# Designing an antibody against a tyrosine-rich loop

A pair of neighboring tyrosines marks the heart of this site, on a loop that starts with positive charge and runs on toward a leucine, a histidine and a cysteine. The loop belongs to a Fe2OG dioxygenase domain-containing protein from Mesangiospermae, the group that holds most flowering plants. The binder is an antibody Fv, made of a heavy (VH) and a light (VL) variable domain.

Target sequence: MQVLRYKRSQYYSLHCDYFNNITHIKKGGQRVATMLMYLNDDVEGGETYFPMASAGECSCGGMMVRGLCVKPSQGDALLFWSLGLNGRLDPNTSHAGCPVLRGEKWSATKWMRERTVS

Starting design: VH: EVQLLESGGGLVQPGGSLRLSCAASGFTVSNFDMSWVRQAPGKGLEWVSAIQAVLGDTYYADSVKGRFTISRDNSKNTLYLQMNSLRAEDTAVYYCVKDAQDIGRNIPSSEPSWGRGTTVTVSS VL: QSVLTQPPSVSEAPGQRVTIACSGSSSYIEKRSISWYQQLPGKAPTLLIYYDDERASGVSDRFSGSKSGTSASLAISGLQSEDEADYYCAANDFLTLSTVFGGGTKVTVL

Computed backbone of the complex, before any changes:
């Protein structure tokens, strides 16, 4: 489990959580799912943005975007896949951490893999 | 280790075309926002174009819209800039830039990486 | 003319501190992340600062960034002859992926 802190102006670029490096895959298999837990919500901005999860519009760091934006809410968790149900890589799971406008964002992330990593 | 190696620059006449390549290693090109930045001789830095990670949406500076095309080839792990209808004002060193993705670090972001550049000269 | 304004040059004696300002509208300074680049003569730019005040890997703690209101600043302490270079601020747009650069500041060590 990894704890992440985003200060003002910080963001995390659009990406997918599956590994692209064979060394990581060999150790414990591919990442299949991610659980993201919001540890606080005294923050403006800092949404989790999924551009391919909705045709609607939402606010991402103060900007209107197409997709799904999940606002931080303390104690909430967000679960999403890295692989499709067929076990293949799913680029539709791409997401971003929107810029923090005010306050700080604290989150915890657990990546679930195909095999147990020792 | 992340490496970006630009190539394809050279001397070309006005109205001509060039295709710049940026061979990437240490990361998968389609997983990162990628861009081109240029610097004319004796001048400052100018952003030219970008391609968004995964979705592949493209963006261009007004000075190059309709003439330049950014693209990528995932099978070759390479970013491209197709430059058509070149003008003297396009003379510059062109840099390939990788935006950040920070797997495993404790901070929410990582730093961009820049290539060494390739020189384009547009002259009669 | 750049929408981000930097002084064209600054100079100072070795060992001293120099500060470079980068000014602009709130849409370029307040709402965007600010980066700073060093360009040594005849070399490609290298990243010094990103996200307003985070030092890039391998960058000396003599370099620091800050942002307040509609102005960002790069400070160089303990100025050395190796610091003679052009310095650029940049404002990055998360959504459009565009970057606006300042006009650059030449630092001279006296």
């Amino acid at each position: 489990m990894q704890v992440l802190r985003y200060k003002r102006s910080q963001y995390y670029s659009l990406h997918c959580d599956y590994f692209n490096n064979i060394t990581h895959i060999k150790k414990g298999g591919q990442r299949v799912a991610t659980m993201l837990m919001y540890l606080n919500d005294d923050v403006e901005g800092g949404e989790t943005y999924f551009p391919m999860a909705s045709a609607g519009e939402c606010s991402c760091g103060g900007m209107m975007v197409r997709g799904l934006c999940v606002k931080p809410s303390q104690g909430d968790a967000l679960l999403f896949w890295s692989l499709g149900l067929n076990g293949r890589l799913d680029p539709n799971t791409s997401h971003a951490g929107c810029p923090v406008l005010r306050g700080e964002k604290w989150s915890a992330t657990k990546w679930m893999r195909e095999r147990t990593v020792s | 280790e992340v490496q970006l190696l630009e190539s394809g620059g050279g001397l070309v006449q006005p109205g001509g075309s060039l295709r710049l390549s940026c061979a990437a290693s240490g990361f998968t090109v389609s997983n990162f926002d990628m861009s081109w930045v240029r610097q004319a001789p004796g001048k400052g830095l100018e952003w030219v174009s970008a391609i968004q990670a995964v979705l592949g949406d493209t963006y261009y500076a007004d000075s190059v819209k309709g003439r330049f095309t950014i693209s990528r080839d995932n099978s070759k792990n390479t970013l491209y800039l197709q430059m058509n209808s070149l003008r003297a004002e396009d003379t510059a060193v062109y840099y390939c830039v990788k935006d950040a993705q920070d797997i495993g670090r404790n901070i929410p972001s990582s730093e961009p990486s820049w290539g060494r550049g390739t020189t384009v000269t547009v002259s009669s | 003319q750049s929408v981000l304004t930097q002084p064209p040059s600054v100079s100072e004696a070795p060992g001293q501190r120099v500060t470079i300002a980068c000014s602009g509208s709130s849409s370029y300074i307040e709402k965007r992340s600010i980066s700073w680049y060093q360009q040594l003569p005849g070399k490609a730019p290298t990243l010094l600062i990103y996200y307003d005040d985070e030092r890039a890997s391998g960058v000396s703690d003599r370099f620091s960034g800050s942002k307040s209101g509609t102005s960002a600043s790069l400070a160089i302490s303990g100025l050395q002859s190796e610091d003679e270079a052009d310095y650029y601020c940049a404002a990055n747009d998360f959504l459009t992926l565009s970057t606006v650069f300042g006009g650059g500041t030449k630092v001279t060590v006296l």

Residues are counted straight along each chain, so the numbers differ from standard antibody schemes. The tyrosines are the target's Y11 and Y12. At the start, VL F94 and VL Y51 both rest against Y11, VL D53 and E54 pair with the target's K7, and VH L55 covers its L14. Nothing here has been tested at the bench: the structures and the effects on binding are all a model's predictions.

Each variant below changes one or two residues of the working design and is compared with it.

## 1. Can VH L55 become an acid?

The variant L55D, in CDR-H2, performs about level with the working design in silico, so L55 stays. The leucine packs against the target's L14. The aspartate hydrogen-bonds to the target's Y18 instead, and VH V54 now leans on Y18 too. A new polar contact probably makes up for the lost nonpolar one.

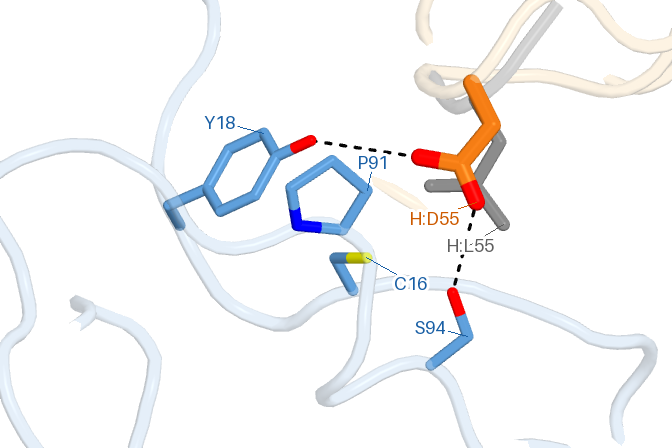
VH L55D, with the old side chain gray, the new one orange and the target's C16, Y18, P91 and S94 blue; the old binder is laid onto the new pose. Here and below, any dashes link polar atoms that lie close in one sampled model; a bond that most other predictions lack is treated as absent in the text.

## 2. What do VL R32K and F94Y do together?

This variant, with one change in CDR-L1 and one in CDR-L3, is predicted to destabilize the complex, and neither change is kept. R32 only grazes the target's S9, while F94 nestles among Y11, C60, A96 and P99. The model gives no reliable placement for either new side chain, so the contacts cannot explain the loss. Tyrosine's extra hydroxyl may suit these largely nonpolar surroundings poorly, but the pair leaves that open.

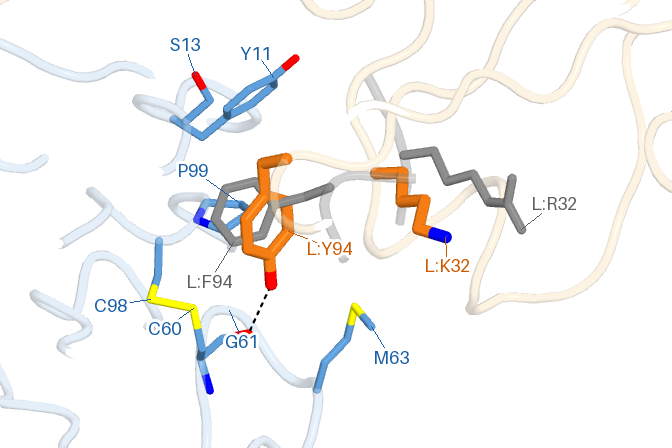
VL F94Y and R32K, with the target's Y11, S13, C60, G61, M63, C98 and P99.

## 3. How do VH Q52N and VL K31Y fare as a pair?

The variant outperforms the working design in silico, and both changes are carried forward. In CDR-H2, Q52 lies against the target's L14, whereas the shorter N52 hydrogen-bonds to L14's backbone. In CDR-L1, K31 has no stable partner, whereas Y31 covers G62 and M63. An aromatic ring probably suits M63 better than a charged lysine does. Which change matters more is unknown.

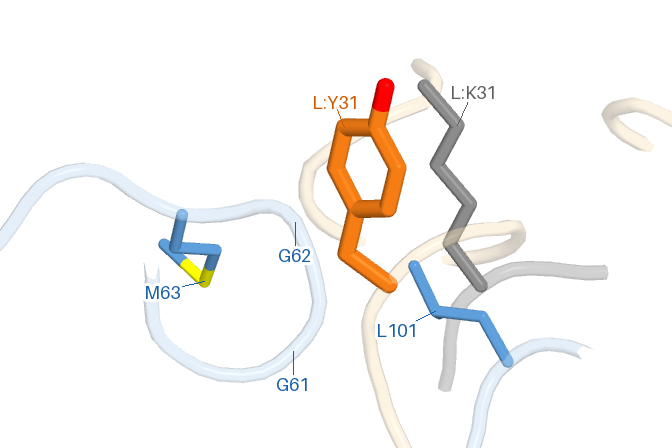
VL K31Y, with the target's G61, G62, M63 and L101.

## 4. Does VL N92 work better as a tyrosine?

N92Y, a single change in CDR-L3, is predicted to stabilize the complex and joins the working design. N92 merely brushes the target's Y11, but Y92 packs firmly against it. VH V54 also gains contact with the target's H15, while VL D53 loses its salt bridge with K7. The likely reason for the gain is the larger aromatic surface that Y92 offers to Y11.

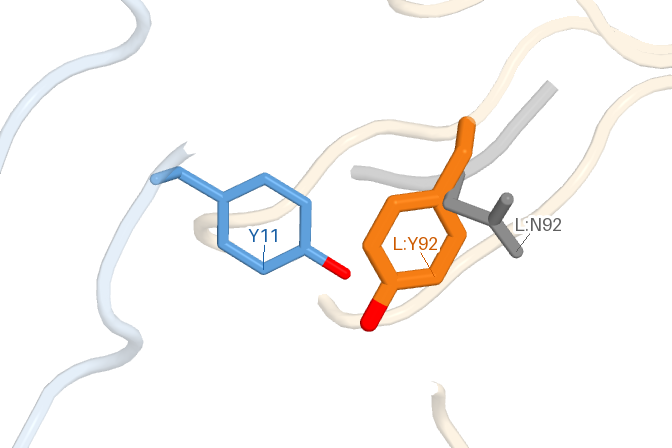
VL N92Y, with the target's Y11.

## 5. Can VH N106 and P108 both shrink to small polar residues?

With N106S and P108T, both in CDR-H3, the prediction barely moves, and the working design keeps its asparagine and proline. N106 hydrogen-bonds to the target's Q2 and packs on Q2, L4 and W111; S106 keeps only a faint touch on Q2. P108 sits against Y6, and T108 has no lasting contact. VH I107 moves onto Y6, which may cover part of the loss.

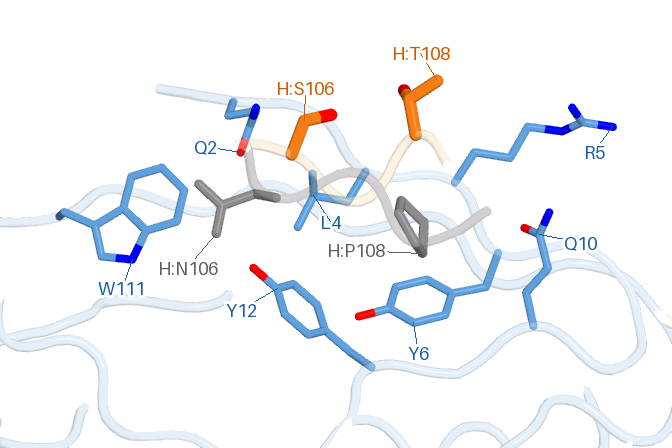
VH N106S and P108T, with the target's Q2, L4, R5, Y6, Q10, Y12 and W111.

## 6. What if VH N106 grows longer and VL Y31 returns to lysine?

N106Q with Y31K comes out even with the working design, which stays as it was. N106 bonds to the target's Q2; Q106 reaches D17 instead, and packs on L4, Y12 and W111. Y31 covers G62 and M63, while K31 hydrogen-bonds to the backbone of G62 and packs on G62 and L101. The longer glutamine keeps an amide and finds new partners, which may offset any cost of losing the ring at position 31.

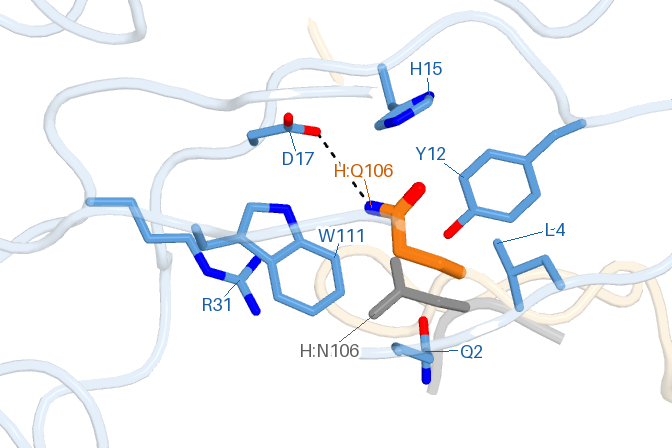
VH N106Q, with the target's Q2, L4, Y12, H15, D17, R31 and W111.

## 7. How does the loop's basic end respond to VL Y51R and D52V?

These two CDR-L2 changes leave the predicted stability much the same, and neither is adopted. Y51 packs on the target's S9, Q10 and Y11; R51 loses Y11 and places its positive charge near that of K7. D52 forms a salt bridge with R8 and a hydrogen bond to S9, and V52 gives up both. On charge alone this should cost something. A new hydrogen bond from the backbone of VH S109 to Q10 may help, but the contacts do not really explain the tie.

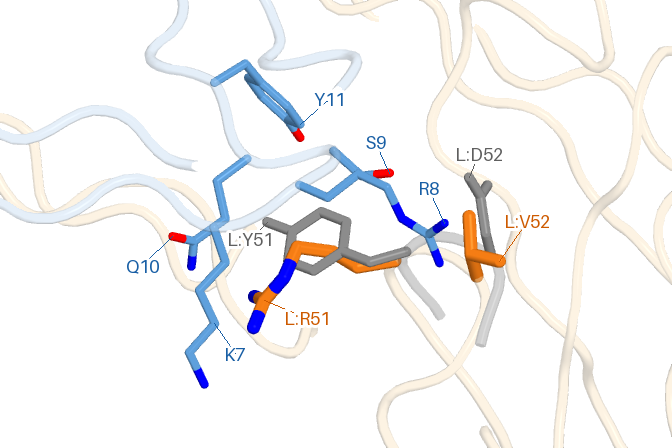
VL Y51R and D52V, with the target's K7, R8, S9, Q10 and Y11.

## 8. Is there room for longer side chains at VH N52 and P108?

The variant N52Q plus P108L underperforms in silico, and both changes are dropped. N52 hydrogen-bonds to the backbone of the target's L14; Q52 packs on L14 without that bond. P108 touches Y6, while L108 touches both Y6 and Y12. The lost hydrogen bond at position 52 may contribute, since the added contact at 108 does not rescue the variant. The two effects remain tangled.

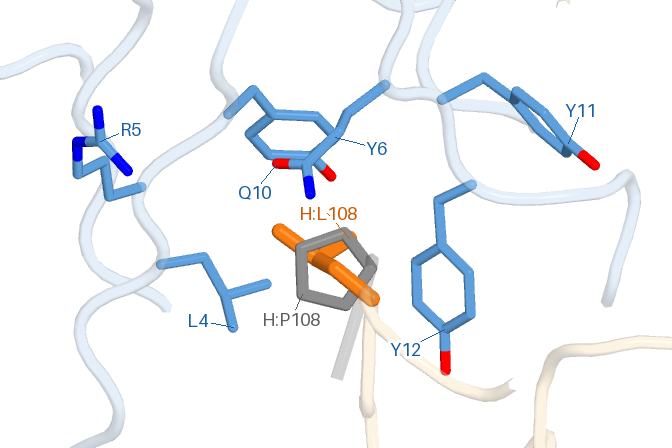
VH P108L, with the target's L4, R5, Y6, Q10, Y11 and Y12.

## 9. Can VH D33 and R105 both become tyrosines?

D33Y with R105Y is predicted to destabilize the complex severely, so D33 and R105 remain. In CDR-H1, D33 hydrogen-bonds to the target's S13; Y33 packs on S13 and bonds to the backbone of L14. In CDR-H3, R105 uses its backbone to bond to Q2, whereas Y105 lies on H24. The whole binder shifts, and N52, V54 and P108 lose their contacts with L14, H15 and Y6. Tyrosine's bulk at position 33 may force that shift, though R105Y could share the blame.

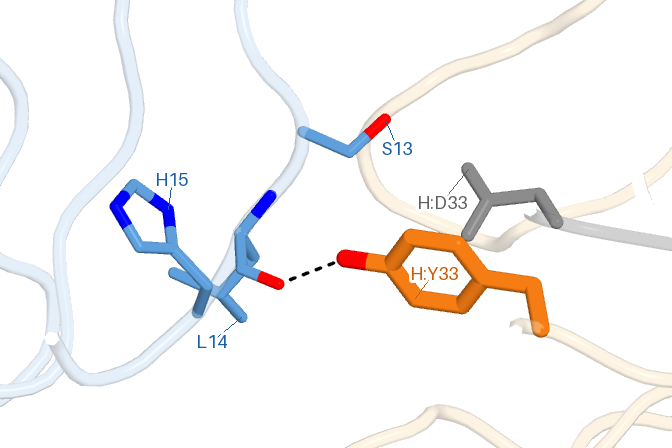
VH D33Y, with the target's S13, L14 and H15.

## 10. Do VH D33S and VL F94M preserve the site?

This variant falls behind the working design in silico, and D33 and F94 both stay. S33 finds no stable partner, so the hydrogen bond from D33 to the target's S13 is gone. M94 still packs on Y11, C98 and P99, and swaps C60 for A96. Since methionine keeps most of the packing, the missing bond at position 33 is a plausible cause, but the loss of the aromatic ring cannot be ruled out.

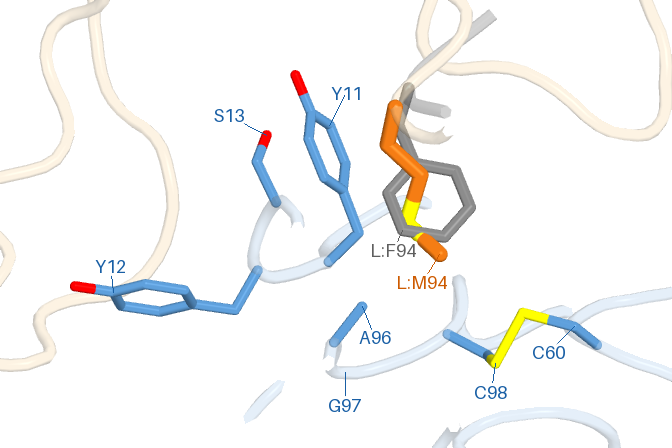
VL F94M, with the target's Y11, Y12, S13, C60, A96, G97 and C98.

## 11. Does VH D99 need its charge?

For D99I, alone in CDR-H3, the predicted change is negligible, and the aspartate is retained. D99 hardly meets the target's Y11, and I99 has no lasting contact at all. Nearby, VH I103 loses its packing on Y12. With so little contact at position 99 to begin with, there is probably little to lose.

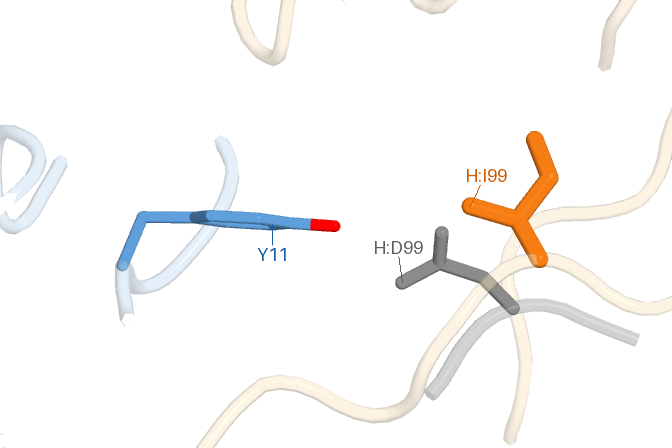
VH D99I, with the target's Y11.

## 12. Do VH L55Y and P108V add useful contact?

The variant is predicted to destabilize the complex, and the working design keeps L55 and P108. L55 packs on the target's L14 and C16. Y55 holds L14, gives up C16, and both packs on and hydrogen-bonds to S94. P108 meets Y6 alone, while V108 reaches L4, Y6 and Y12. The new contacts look favorable on paper, so they do not explain the loss.

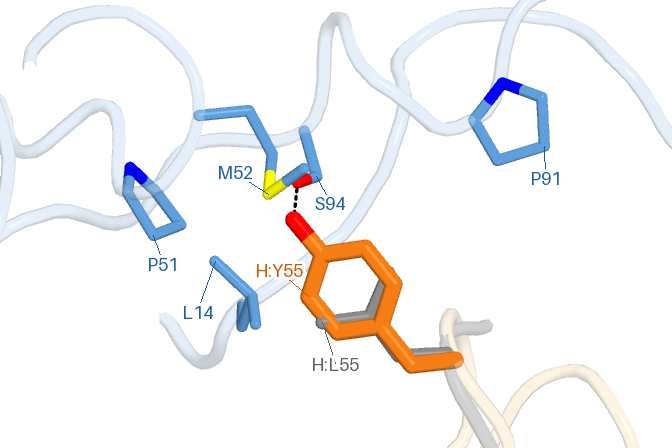
VH L55Y, with the target's L14, P51, M52, P91 and S94; the old binder is laid onto the new pose.

## 13. Can VH I107F make up for VL D52S?

I107F and D52S together match the working design in silico without improving on it, so neither is taken up. I107 skims the target's Y12, while F107 packs on L4. D52 holds R8 by a salt bridge and S9 by a hydrogen bond; S52 only skims S9. The larger nonpolar surface of phenylalanine may balance the lost charge pairing, though the pair cannot prove it.

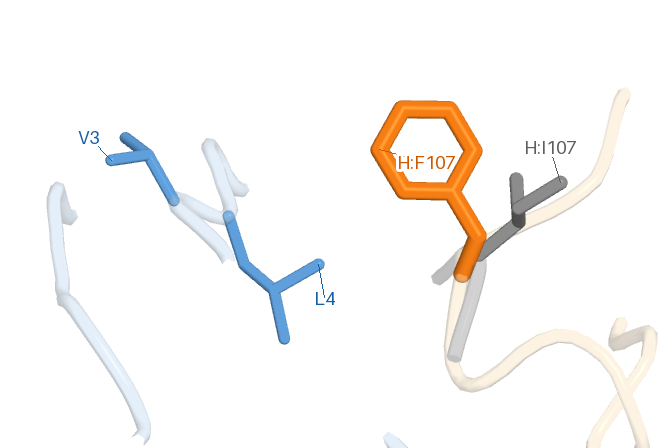
VH I107F, with the target's V3 and L4.

## 14. What do VH I103H and VL Y51S bring?

The variant is predicted to stabilize the complex, and both changes enter the working design. I103, in CDR-H3, packs on the target's Y12 and H15. H103 keeps both and adds a hydrogen bond to S13, as suits a ring that is also polar. In CDR-L2, Y51 packs on S9, Q10 and Y11, but S51 scarcely reaches the loop. Meanwhile VH S109 gains hydrogen bonds to Q10 and to the backbone of Y11, and VL S33 gains one to S9. The gain belongs to the pair.

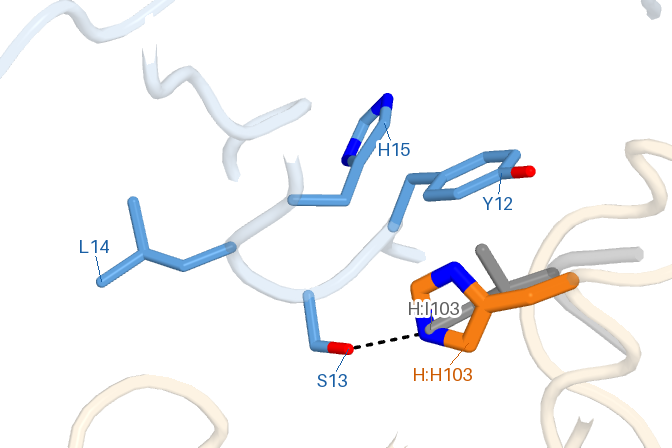
VH I103H, with the target's Y12, S13, L14 and H15.

## The final design

That last variant is the best of the run. It carries VH Q52N and I103H with VL K31Y, Y51S and N92Y, and is predicted to bind far better than the starting design, though the model is only moderately confident in the interface.

Final design: VH: EVQLLESGGGLVQPGGSLRLSCAASGFTVSNFDMSWVRQAPGKGLEWVSAINAVLGDTYYADSVKGRFTISRDNSKNTLYLQMNSLRAEDTAVYYCVKDAQDHGRNIPSSEPSWGRGTTVTVSS VL: QSVLTQPPSVSEAPGQRVTIACSGSSSYIEYRSISWYQQLPGKAPTLLIYSDDERASGVSDRFSGSKSGTSASLAISGLQSEDEADYYCAAYDFLTLSTVFGGGTKVTVL

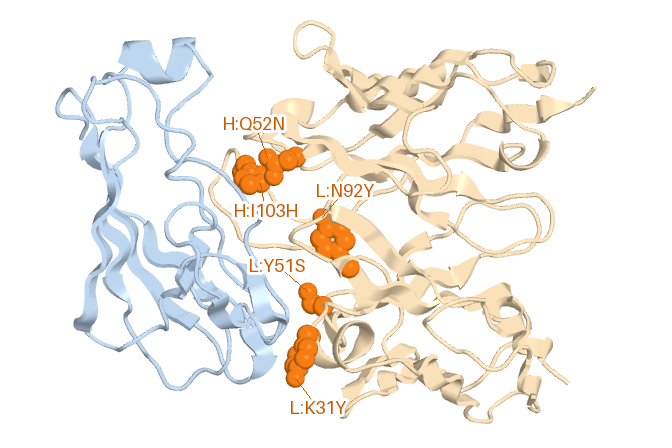
The whole final complex, with the target pale blue, the binder pale orange, and the side chains that differ from the start shown as orange spheres.

## What this target wants from a binder

The predictions favor aromatic side chains around the target's Y11. VL Y92 is the clearest case, because it was changed alone. VL F94 fills the neighboring pocket of C60, A96, C98 and P99; tyrosine and methionine there both appear in weaker variants, each with a second change. VL Y31 suits G62 and M63, but lysine may serve nearly as well.

Along S13 and L14, they favor compact polar groups from VH. D33 bonds to S13, and both replacements tried there came with losses. N52 bonds to the backbone of L14: the pair that introduced it gained, and the pair that removed it lost. H103 adds a polar ring beside Y12 and H15. L55 is a sound nonpolar partner for L14 and C16, although aspartate held level in the starting design.

Other positions look forgiving. VH D99 tolerates isoleucine, and VH N106 accepts serine or glutamine within its pairs. VL D52 pairs sensibly with R8, yet two variants without it hold level. VL D53 and E54 also face the basic K7 and R8, but were never changed.

The predictions advise against bulk at VH 33, and against leucine or valine at VH 108 in place of proline, though each was tried only alongside another change. They also warn against counting contacts: several variants gain new ones and are still predicted to bind less well.